The target is an AIM24 family protein from Planctomycetota.

Target sequence: MAEFRVHKLEGMQYVDIHLDNETARAEAGAFSYMTGEITMHSRLIPSIGGLIKSLLADEAVYRPTYTGTGVITLESSLGGFHILDLDGESWILERGTYWASEGSVEVSYHRERFLTSLYAGEGLIYLQTKVRGHGKVALTTRGPVEELTLERGKSLVAEGMYVIARTPDVSFKIRRPTKNFFGRYTSGEGWVRVYEGPGKVLLNPAPYWRYWMMVQRGDADYPSQTTF

Starting minibinder: SNANLRLLRAPPARLEQMVAQVDARLPQSGELGREDRDAVEIFYYNVGQAYAAKGGYKARTLDLLRRAERYIEPDDPEAADETRRAIARARQ

This is the structural model for those sequences.
């Protein structure tokens, strides 16, 4: 089994992965350096799936694999990392959340309907990364992670990217917020995310909102918890 | 950002540029694994639905949705039902 270690250095965190004749996968751009006898398998030209993801979803187009014996060190982050240790379960990850996984973990896509038109219930398919199987998965975070269990019929409404992962039985919708009496206190024209149990969600409580302001992904996403 | 909203706002010329890129790459890809097949299916479905939302593109909508249908895995009846309903609506 590969060993995933989270290190803290000068207010930043990073992950390294210790391989003993094993395979790991990492997000595009996550790699920093490696030691030992490790072969990286990466495509210079993305697969057709990678091309489609870049055309539709603005998400990483490939995830290289690393096989051998040694240590892979991944890029640091001010927001930190969370390690899932899967024992046969599945998680659906929010955009930008996947960082790395053991080779034994299946990485695929979950289809979610996004209501984007006035057609009754019709919409485009929203792609999210899904991880399943046995082994470790490293997730990017924006601060401490809480796991919340949602009972059947109970729901959570979240703005922005507070929820970073959910189990497959948790339903997911993107909706316009309901105006209150004054209209002005609603998030305006933005969208909120509604999660309904049964199942689990992983939350990033927003202790690191300054992290979002400092890292800056572009003015269009700022602040990233906002409605659309 | 919301990439699906951008797709719905994209003019037909942009949609056709996207389709041309996928269509050019698809014959060169060889045998597709499940993830790549799912991606192709979703691509044609989403562009087809973007045309449906514009109105006046019945033939192109049907063509793209029928392409999507070809890539649905046998063990995914939900995707099959969803695509069939979209085709039925587009025929109207």
């Amino acid at each position: 089994m590969a060993e995933f270690r989270v290190h803290k250095l000068e207010g930043m965190q990073y992950v390294d992965i210790h391989l003993d004749n094993e395979t790991a996968r990492a997000e595009a751009g996550a790699f920093s350096y490696m030691t030992g006898e490790i072969t990286m398998h990466s495509r210079l030209i993305p697969s057709i799936g990678g091309l489609i993801k870049s055309l539709l979803a603005d998400e990483a187009v490939y995830r290289p694999t690393y096989t051998g014996t040694g240590v892979i060190t991944l890029e640091s982050s001010l927001g930190g990392f969370h390690i899932l240790d899967l024992d046969g379960e599945s998680w659906i990850l929010e955009r930008g959340t996947y960082w790395a996984s053991e080779g034994s973990v299946e990485v695929s896509y979950h289809r979610e309907r996004f209501l984007t038109s006035l057609y009754a219930g019709e919409g485009l398919i929203y792609l999210q990364t899904k991880v399943r199987g046995h082994g470790k998965v490293a997730l990017t975070t924006r601060g401490p992670v809480e796991e919340l269990t949602l009972e059947r019929g109970k729901s959570l409404v979240a703005e922005g990217m507070y929820v970073i992962a959910r189990t497959p039985d948790v339903s997911f919708k993107i909706r316009r917020p309901t105006k209150n009496f004054f209209g002005r206190y609603t998030s305006g024209e933005g969208w909120v995310r509604v999660y309904e149990g049964p199942g689990k969600v992983l939350l990033n409580p927003a202790p690191y909102w300054r992290y979002w302001m400092m890292v800056q992904r572009g003015d269009a996403d700022y602040p990233s918890q906002t409605t659309f | 950002s919301n990439a699906n909203l951008r797709l719905l706002r994209a003019p037909p010329a942009r949609l056709e540029q996207m389709v041309a890129q996928v269509d050019a790459r698809l014959p060169q890809s060889g045998e597709l694994g499940r993830e790549d097949r799912d991606a192709v299916e979703i691509f044609y479905y989403n562009v087809g639905q973007a045309y449906a939302a514009k109105g006046g593109y019945k033939a192109r909508t049907l063509d793209l949705l029928r392409r999507a249908e070809r890539y649905i895995e046998p063990d995914d009846p939900e995707a099959a039902d969803e695509t069939r309903r979209a085709i039925a609506r587009a025929r109207q």

All structures and binding outcomes described here were predicted by a model, and none was measured.

The first design, N46E in the binder's third helix, underperformed the start in silico. Asn46 had rested against target Leu124 and Ile125 and hydrogen-bonded to the Ile125 backbone. With glutamate, the model found no reliable binding pose. A likely reason is that a carboxylate cannot donate a hydrogen bond as an amide can, and is costly to bury among hydrophobic residues.

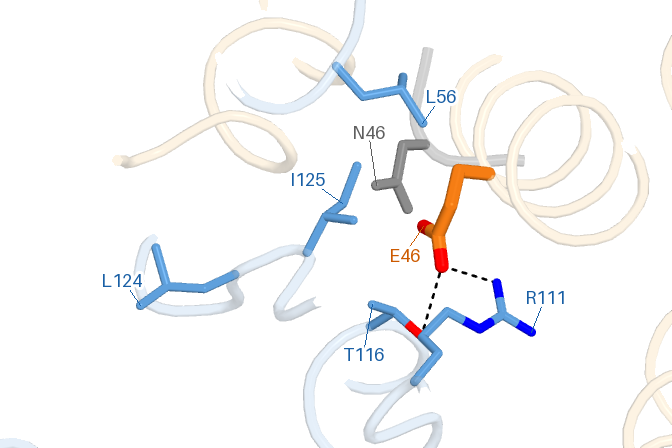
N46E near target Leu124 and Ile125, with the old side chain in gray, the new one in orange and target residues in blue. The close-ups each come from a single predicted structure, whose polar contacts are dashed; the description keeps to bonds found in a majority of the models.

E82D, in helix 5, was level with the start by the score and was not kept. Glu82 had lain against target Arg113 and formed a salt bridge with it. The shorter aspartate gave up the packing but paired with both Arg111 and Arg113, while binder Asp76 lost its bridge to Arg111. The charge pairs seem simply to have been redistributed.

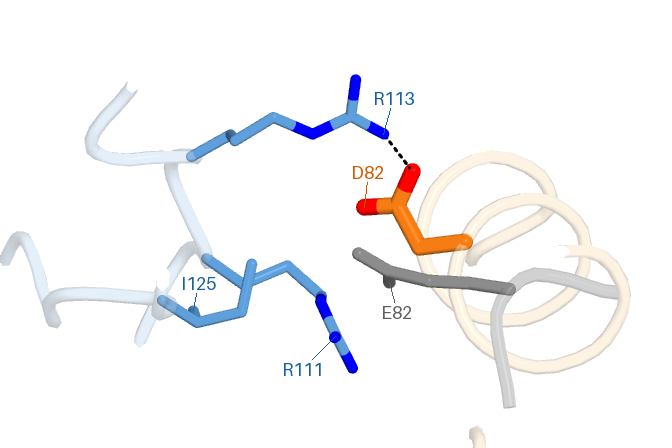
E82D beside target Arg111, Arg113 and Ile125.

L8R/N46W was inferior to the start by the score. Binder Leu8, in helix 1, and Asn46 had both touched target Leu124, and without them the binder could not be placed with confidence. Either the new charge or the bulky indole may have disrupted this hydrophobic patch, and their effects could not be separated.

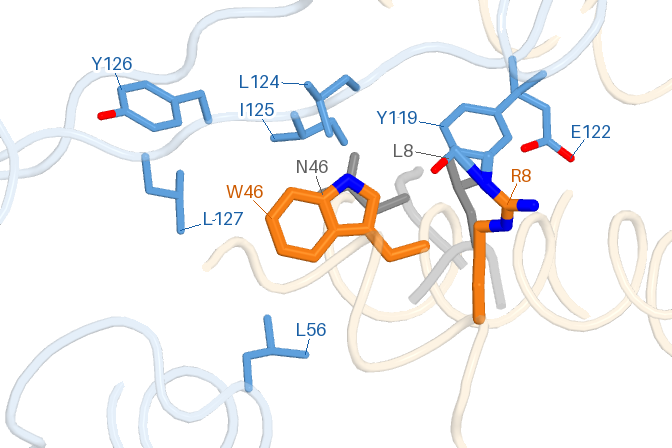
L8R/N46W around target Leu124, Ile125 and Tyr126.

A59E, in helix 4, made no clear difference in silico, so the start remained the incumbent. Neither alanine nor glutamate had a lasting contact with the target, which probably explains the tolerance.

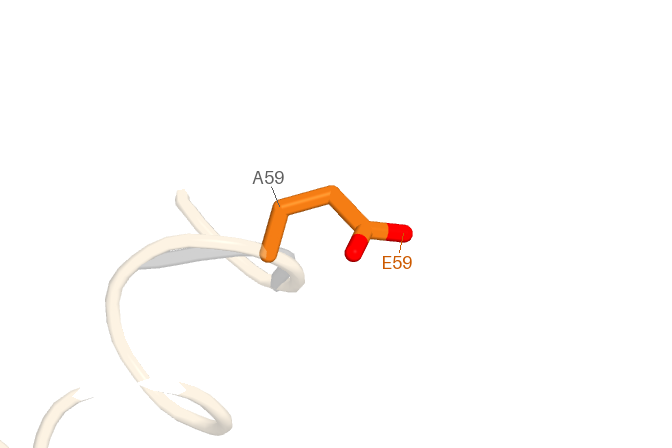
A59E, with the old binder overlaid on the new pose and no target residue near enough to draw.

A39L, in helix 3, outperformed the start in silico and became the incumbent. Ala39 had reached only target Ile52, whereas leucine also met Gly49, Lys53, Tyr109 and Leu127. It apparently filled a largely hydrophobic pocket that a methyl group left open, outweighing the loss of binder Asp36's hydrogen bond to the target Gly49 backbone.

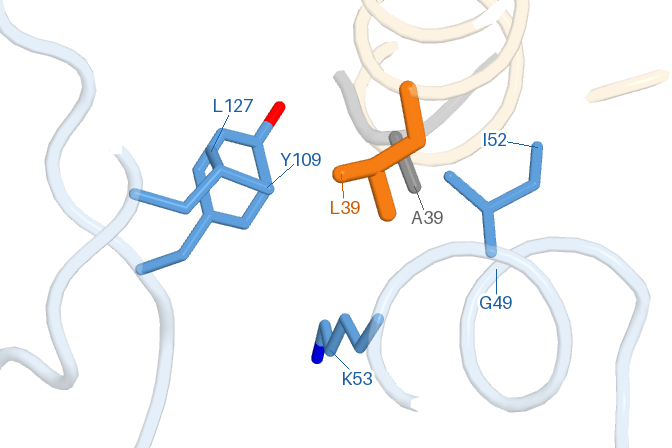
A39L among target Gly49, Ile52, Lys53, Tyr109 and Leu127.

Adding N4R in helix 1 gave a design that underperformed the incumbent in silico. Asn4 had touched target Leu124 and hydrogen-bonded to the Ile125 backbone. Arginine lay against Phe114 and Leu124 without that bond, the pose moved, and binder Ile42 lost contact with target Arg111. As at position 46, a short amide seemed to suit this exposed stretch of target backbone.

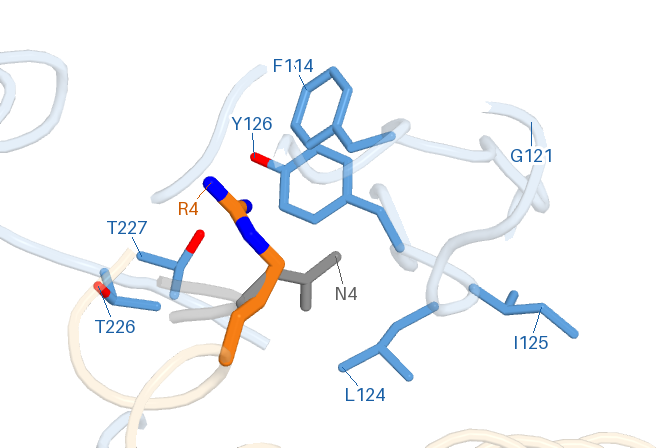
N4R near target Phe114, Leu124 and Ile125.

L39M matched the incumbent by the score, and leucine stayed. Methionine reached the same target residues, suggesting that the pocket accepts a flexible hydrophobic chain of similar size about as readily as a branched one.

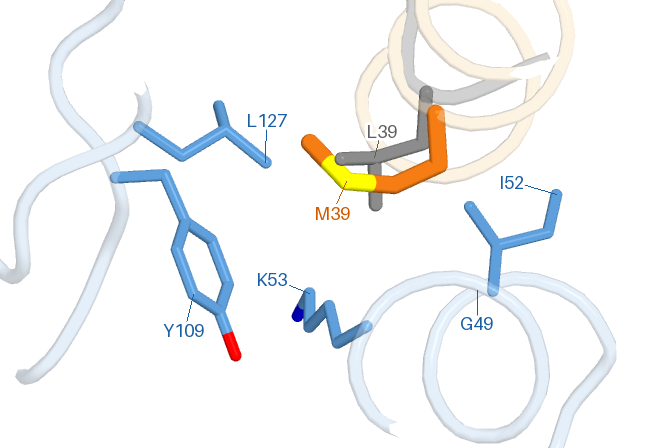
L39M surrounded by target Gly49, Ile52, Lys53, Tyr109 and Leu127.

A3L, in helix 1, was neutral in silico and was set aside. Ala3 had sat against target Ala57, while leucine only grazed Arg95. Binder Leu5 picked up a contact with target Trp191, but the added bulk at position 3 appeared to find little to hold.

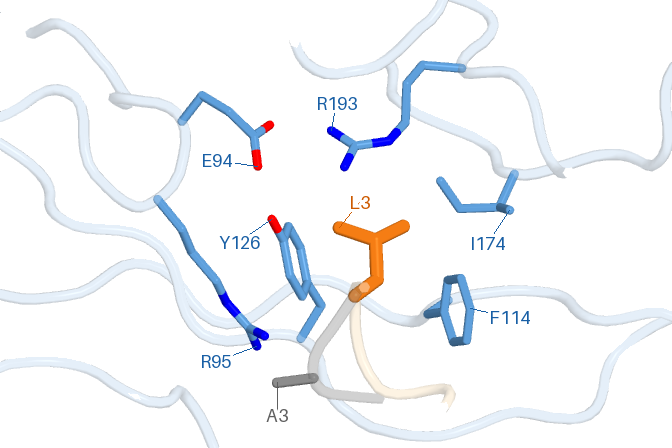
A3L near target Arg95, Phe114 and Tyr126, with the old binder overlaid on the new pose.

By the score, E35F in helix 3 was inferior to the incumbent. Glu35 had formed a salt bridge with target Lys53 while leaning on Tyr109, and phenylalanine kept only the Tyr109 contact. The binder also shifted, separating its Leu39 from target Tyr109 and its Arg6 from target Asp58. A rigid ring may fit this spot less well than a flexible polar chain.

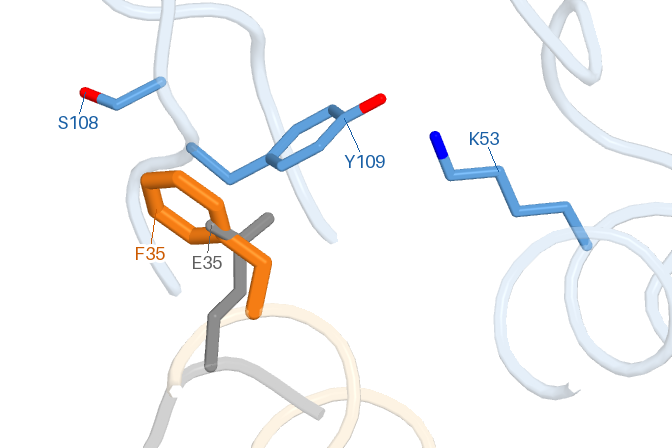
E35F beside target Lys53, Ser108 and Tyr109.

The loop substitution D76Q tied with the incumbent in silico and was not adopted. Asp76 had been paired with target Arg113, whereas neutral glutamine merely brushed Arg111. That salt bridge probably contributed little, as is common for charge pairs exposed to water.

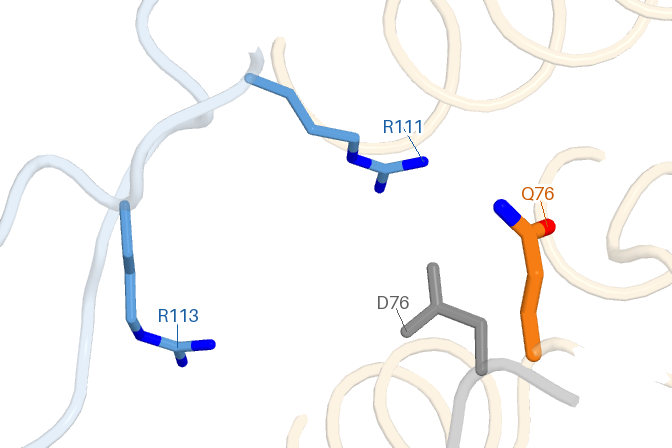
D76Q near target Arg111 and Arg113.

A3P/E41W was superior by the score, and both substitutions joined A39L in the incumbent. Pro3 kept alanine's contact with target Ala57 and added Arg95 and Tyr126, from the beginning of helix 1, where proline is usually tolerated. In helix 3, Trp41 exchanged glutamate's salt bridge with target Arg111 for packing against Arg111 and Ile125. An indole can lie along an arginine while covering a hydrophobic neighbor, so either substitution could have helped, but neither was tested alone.

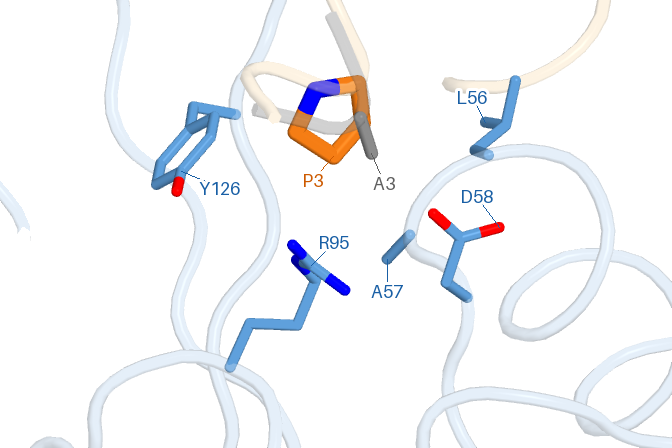
A3P beside target Ala57, Arg95 and Tyr126.

L39I performed on a par with the new incumbent in silico, so leucine was retained. Isoleucine no longer reached target Leu127 but still met Gly49, Ile52, Lys53 and Tyr109, which apparently filled enough of the pocket.

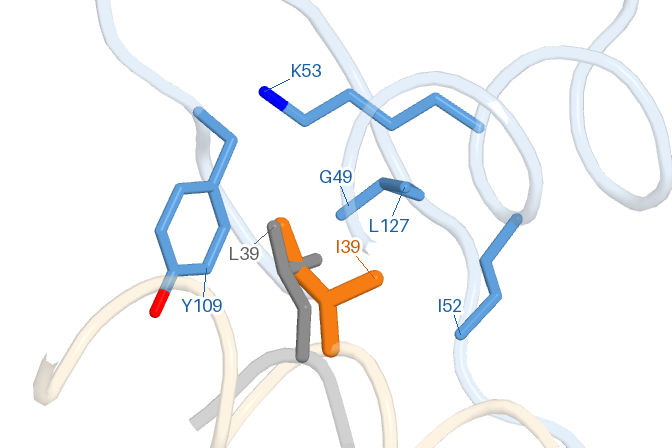
L39I among target Gly49, Ile52, Lys53, Tyr109 and Leu127.

With E82L, the design outperformed the incumbent in silico and replaced it. Leucine stayed against target Arg113 without glutamate's salt bridge. Elsewhere, binder Tyr45 and Gln49 gained hydrogen bonds to the target Gly123 backbone, and Tyr45 also met Leu124. Since aspartate had offered charge pairing without benefit, nonpolar contact along the arginine may be more useful here, perhaps by letting helix 3 settle more closely.

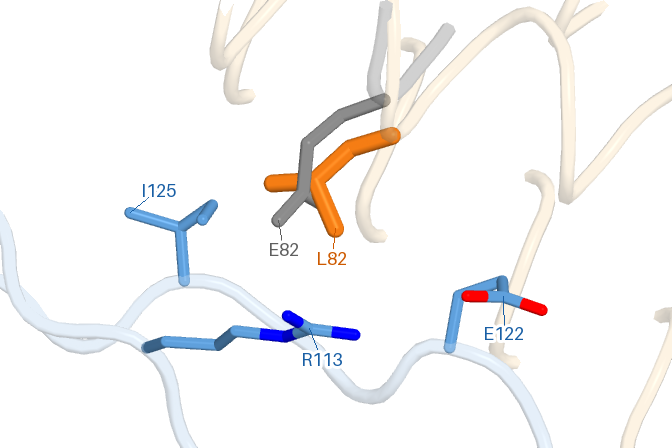
E82L near target Arg113, Glu122 and Ile125.

L39E proved inferior by the score. Glutamate formed a salt bridge with target Lys53 and still touched Gly49 and Ile52, but lost Tyr109 and Leu127. The bridge presumably could not repay the lost packing and the cost of placing a charge in this pocket.

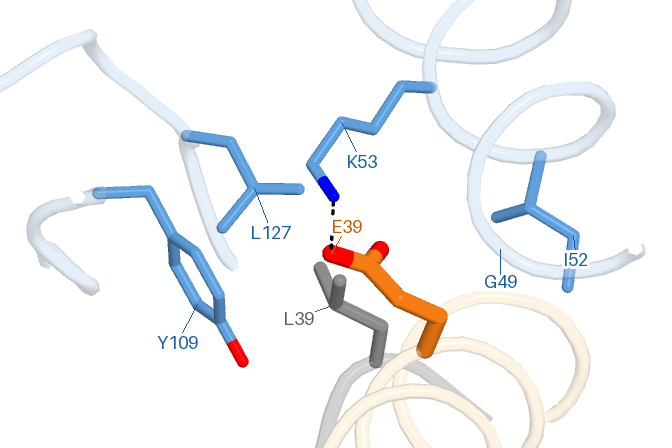
L39E with target Gly49, Ile52, Lys53, Tyr109 and Leu127.

E35K/F43V, both in helix 3, left the score about where it was and was not carried forward. Lys35 still leaned on target Tyr109 and paired with Glu106, replacing glutamate's bridge to Lys53. Val43 kept phenylalanine's contacts with target Ile52 and Leu56. Position 35 thus seemed able to find a partner with either charge, although opposing effects of the two substitutions could not be excluded.

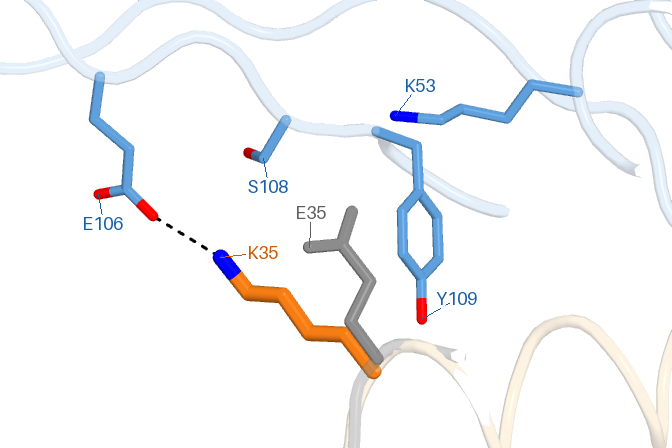
E35K near target Lys53, Glu106 and Tyr109.

R6K, in helix 1, was comparable to the incumbent in silico, and arginine stayed. Lysine preserved the salt bridge to target Asp58 and avoided arginine's close approach to target Arg95, so that repulsion was probably minor.

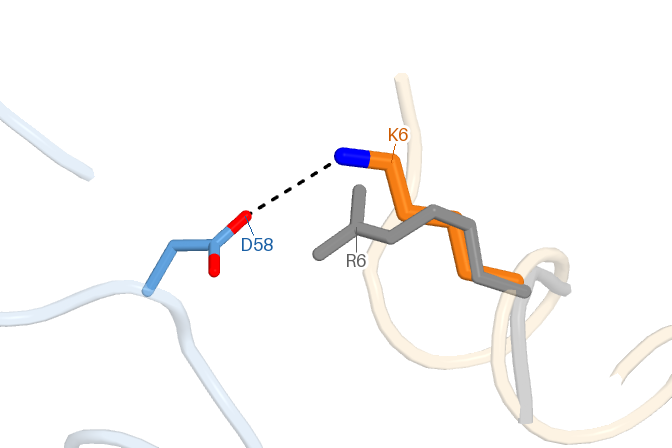
R6K beside target Asp58.

I42A, in helix 3, was neither superior nor inferior by the score and was not kept. Ile42 had touched target Arg111, Ile125 and Leu127, while alanine reached only Ile125. The contacts do not explain why this loss was tolerated.

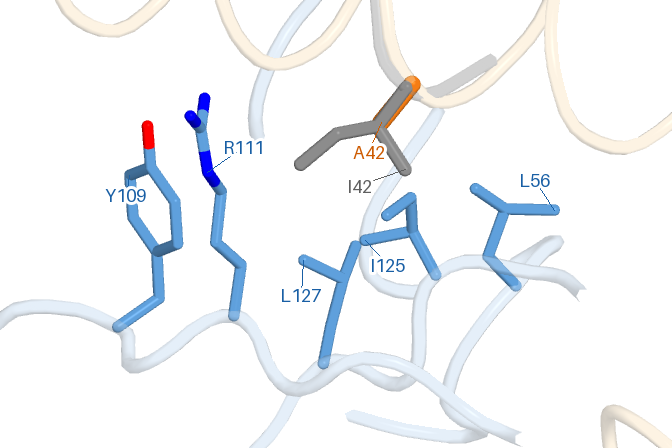
I42A near target Arg111, Ile125 and Leu127.

R25Y/A53I drew level in silico and left the incumbent in place. In helix 2, Tyr25 reproduced arginine's hydrogen bond to the target Pro46 backbone and its contacts with Ile48 and Leu51, and also lay against Pro46. In helix 3, Ile53 met target Tyr119 just as alanine had. Both appeared to do much the same job as the residues they replaced.

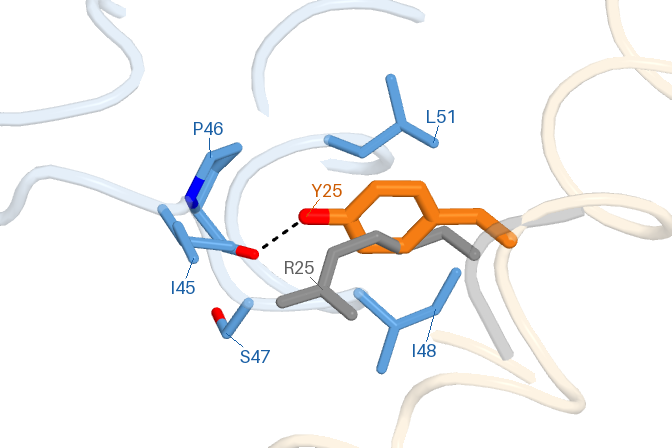
R25Y beside target Pro46, Ile48 and Leu51.

The best design overall was A3P/A39L/E41W/E82L, which outperformed the start in silico by a large margin and had a confidently predicted interface.

Its sequence: SNPNLRLLRAPPARLEQMVAQVDARLPQSGELGREDRDLVWIFYYNVGQAYAAKGGYKARTLDLLRRAERYIEPDDPEAADLTRRAIARARQ

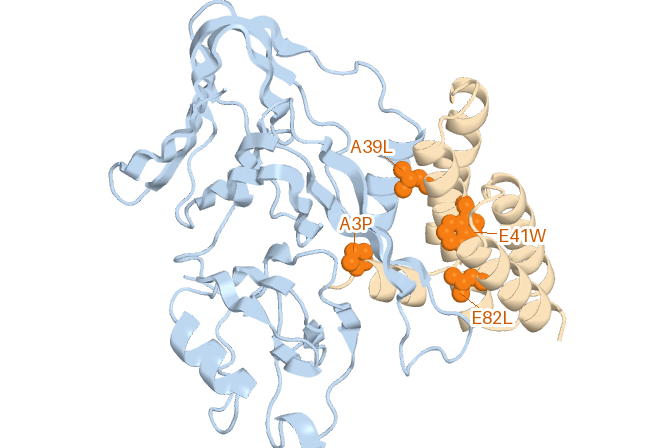
The whole final complex, with the target in pale blue, the binder in pale orange and side chains that differ from the start as orange spheres.

For this target, the predictions favor a medium-sized hydrophobic side chain at binder position 39, facing target Ile52 and Tyr109. Leucine, methionine and isoleucine served similarly, while alanine and glutamate fared worse than leucine. They also favor asparagine at binder positions 4 and 46, each hydrogen-bonded to the target Ile125 backbone. Near the target's arginines, packing appeared more useful than extra salt bridges: leucine was preferred at 82 against Arg113, as was tryptophan at 41 against Arg111 when combined with proline at 3.

Binder position 35 seems to suit a flexible charged residue with a partner in reach, while positions 6, 25, 42, 43, 53, 59 and 76 tolerated the substitutions tried. The predictions argue against an acidic residue at 39, a phenylalanine ring at 35, and charged or bulky replacements for Asn4 and Asn46.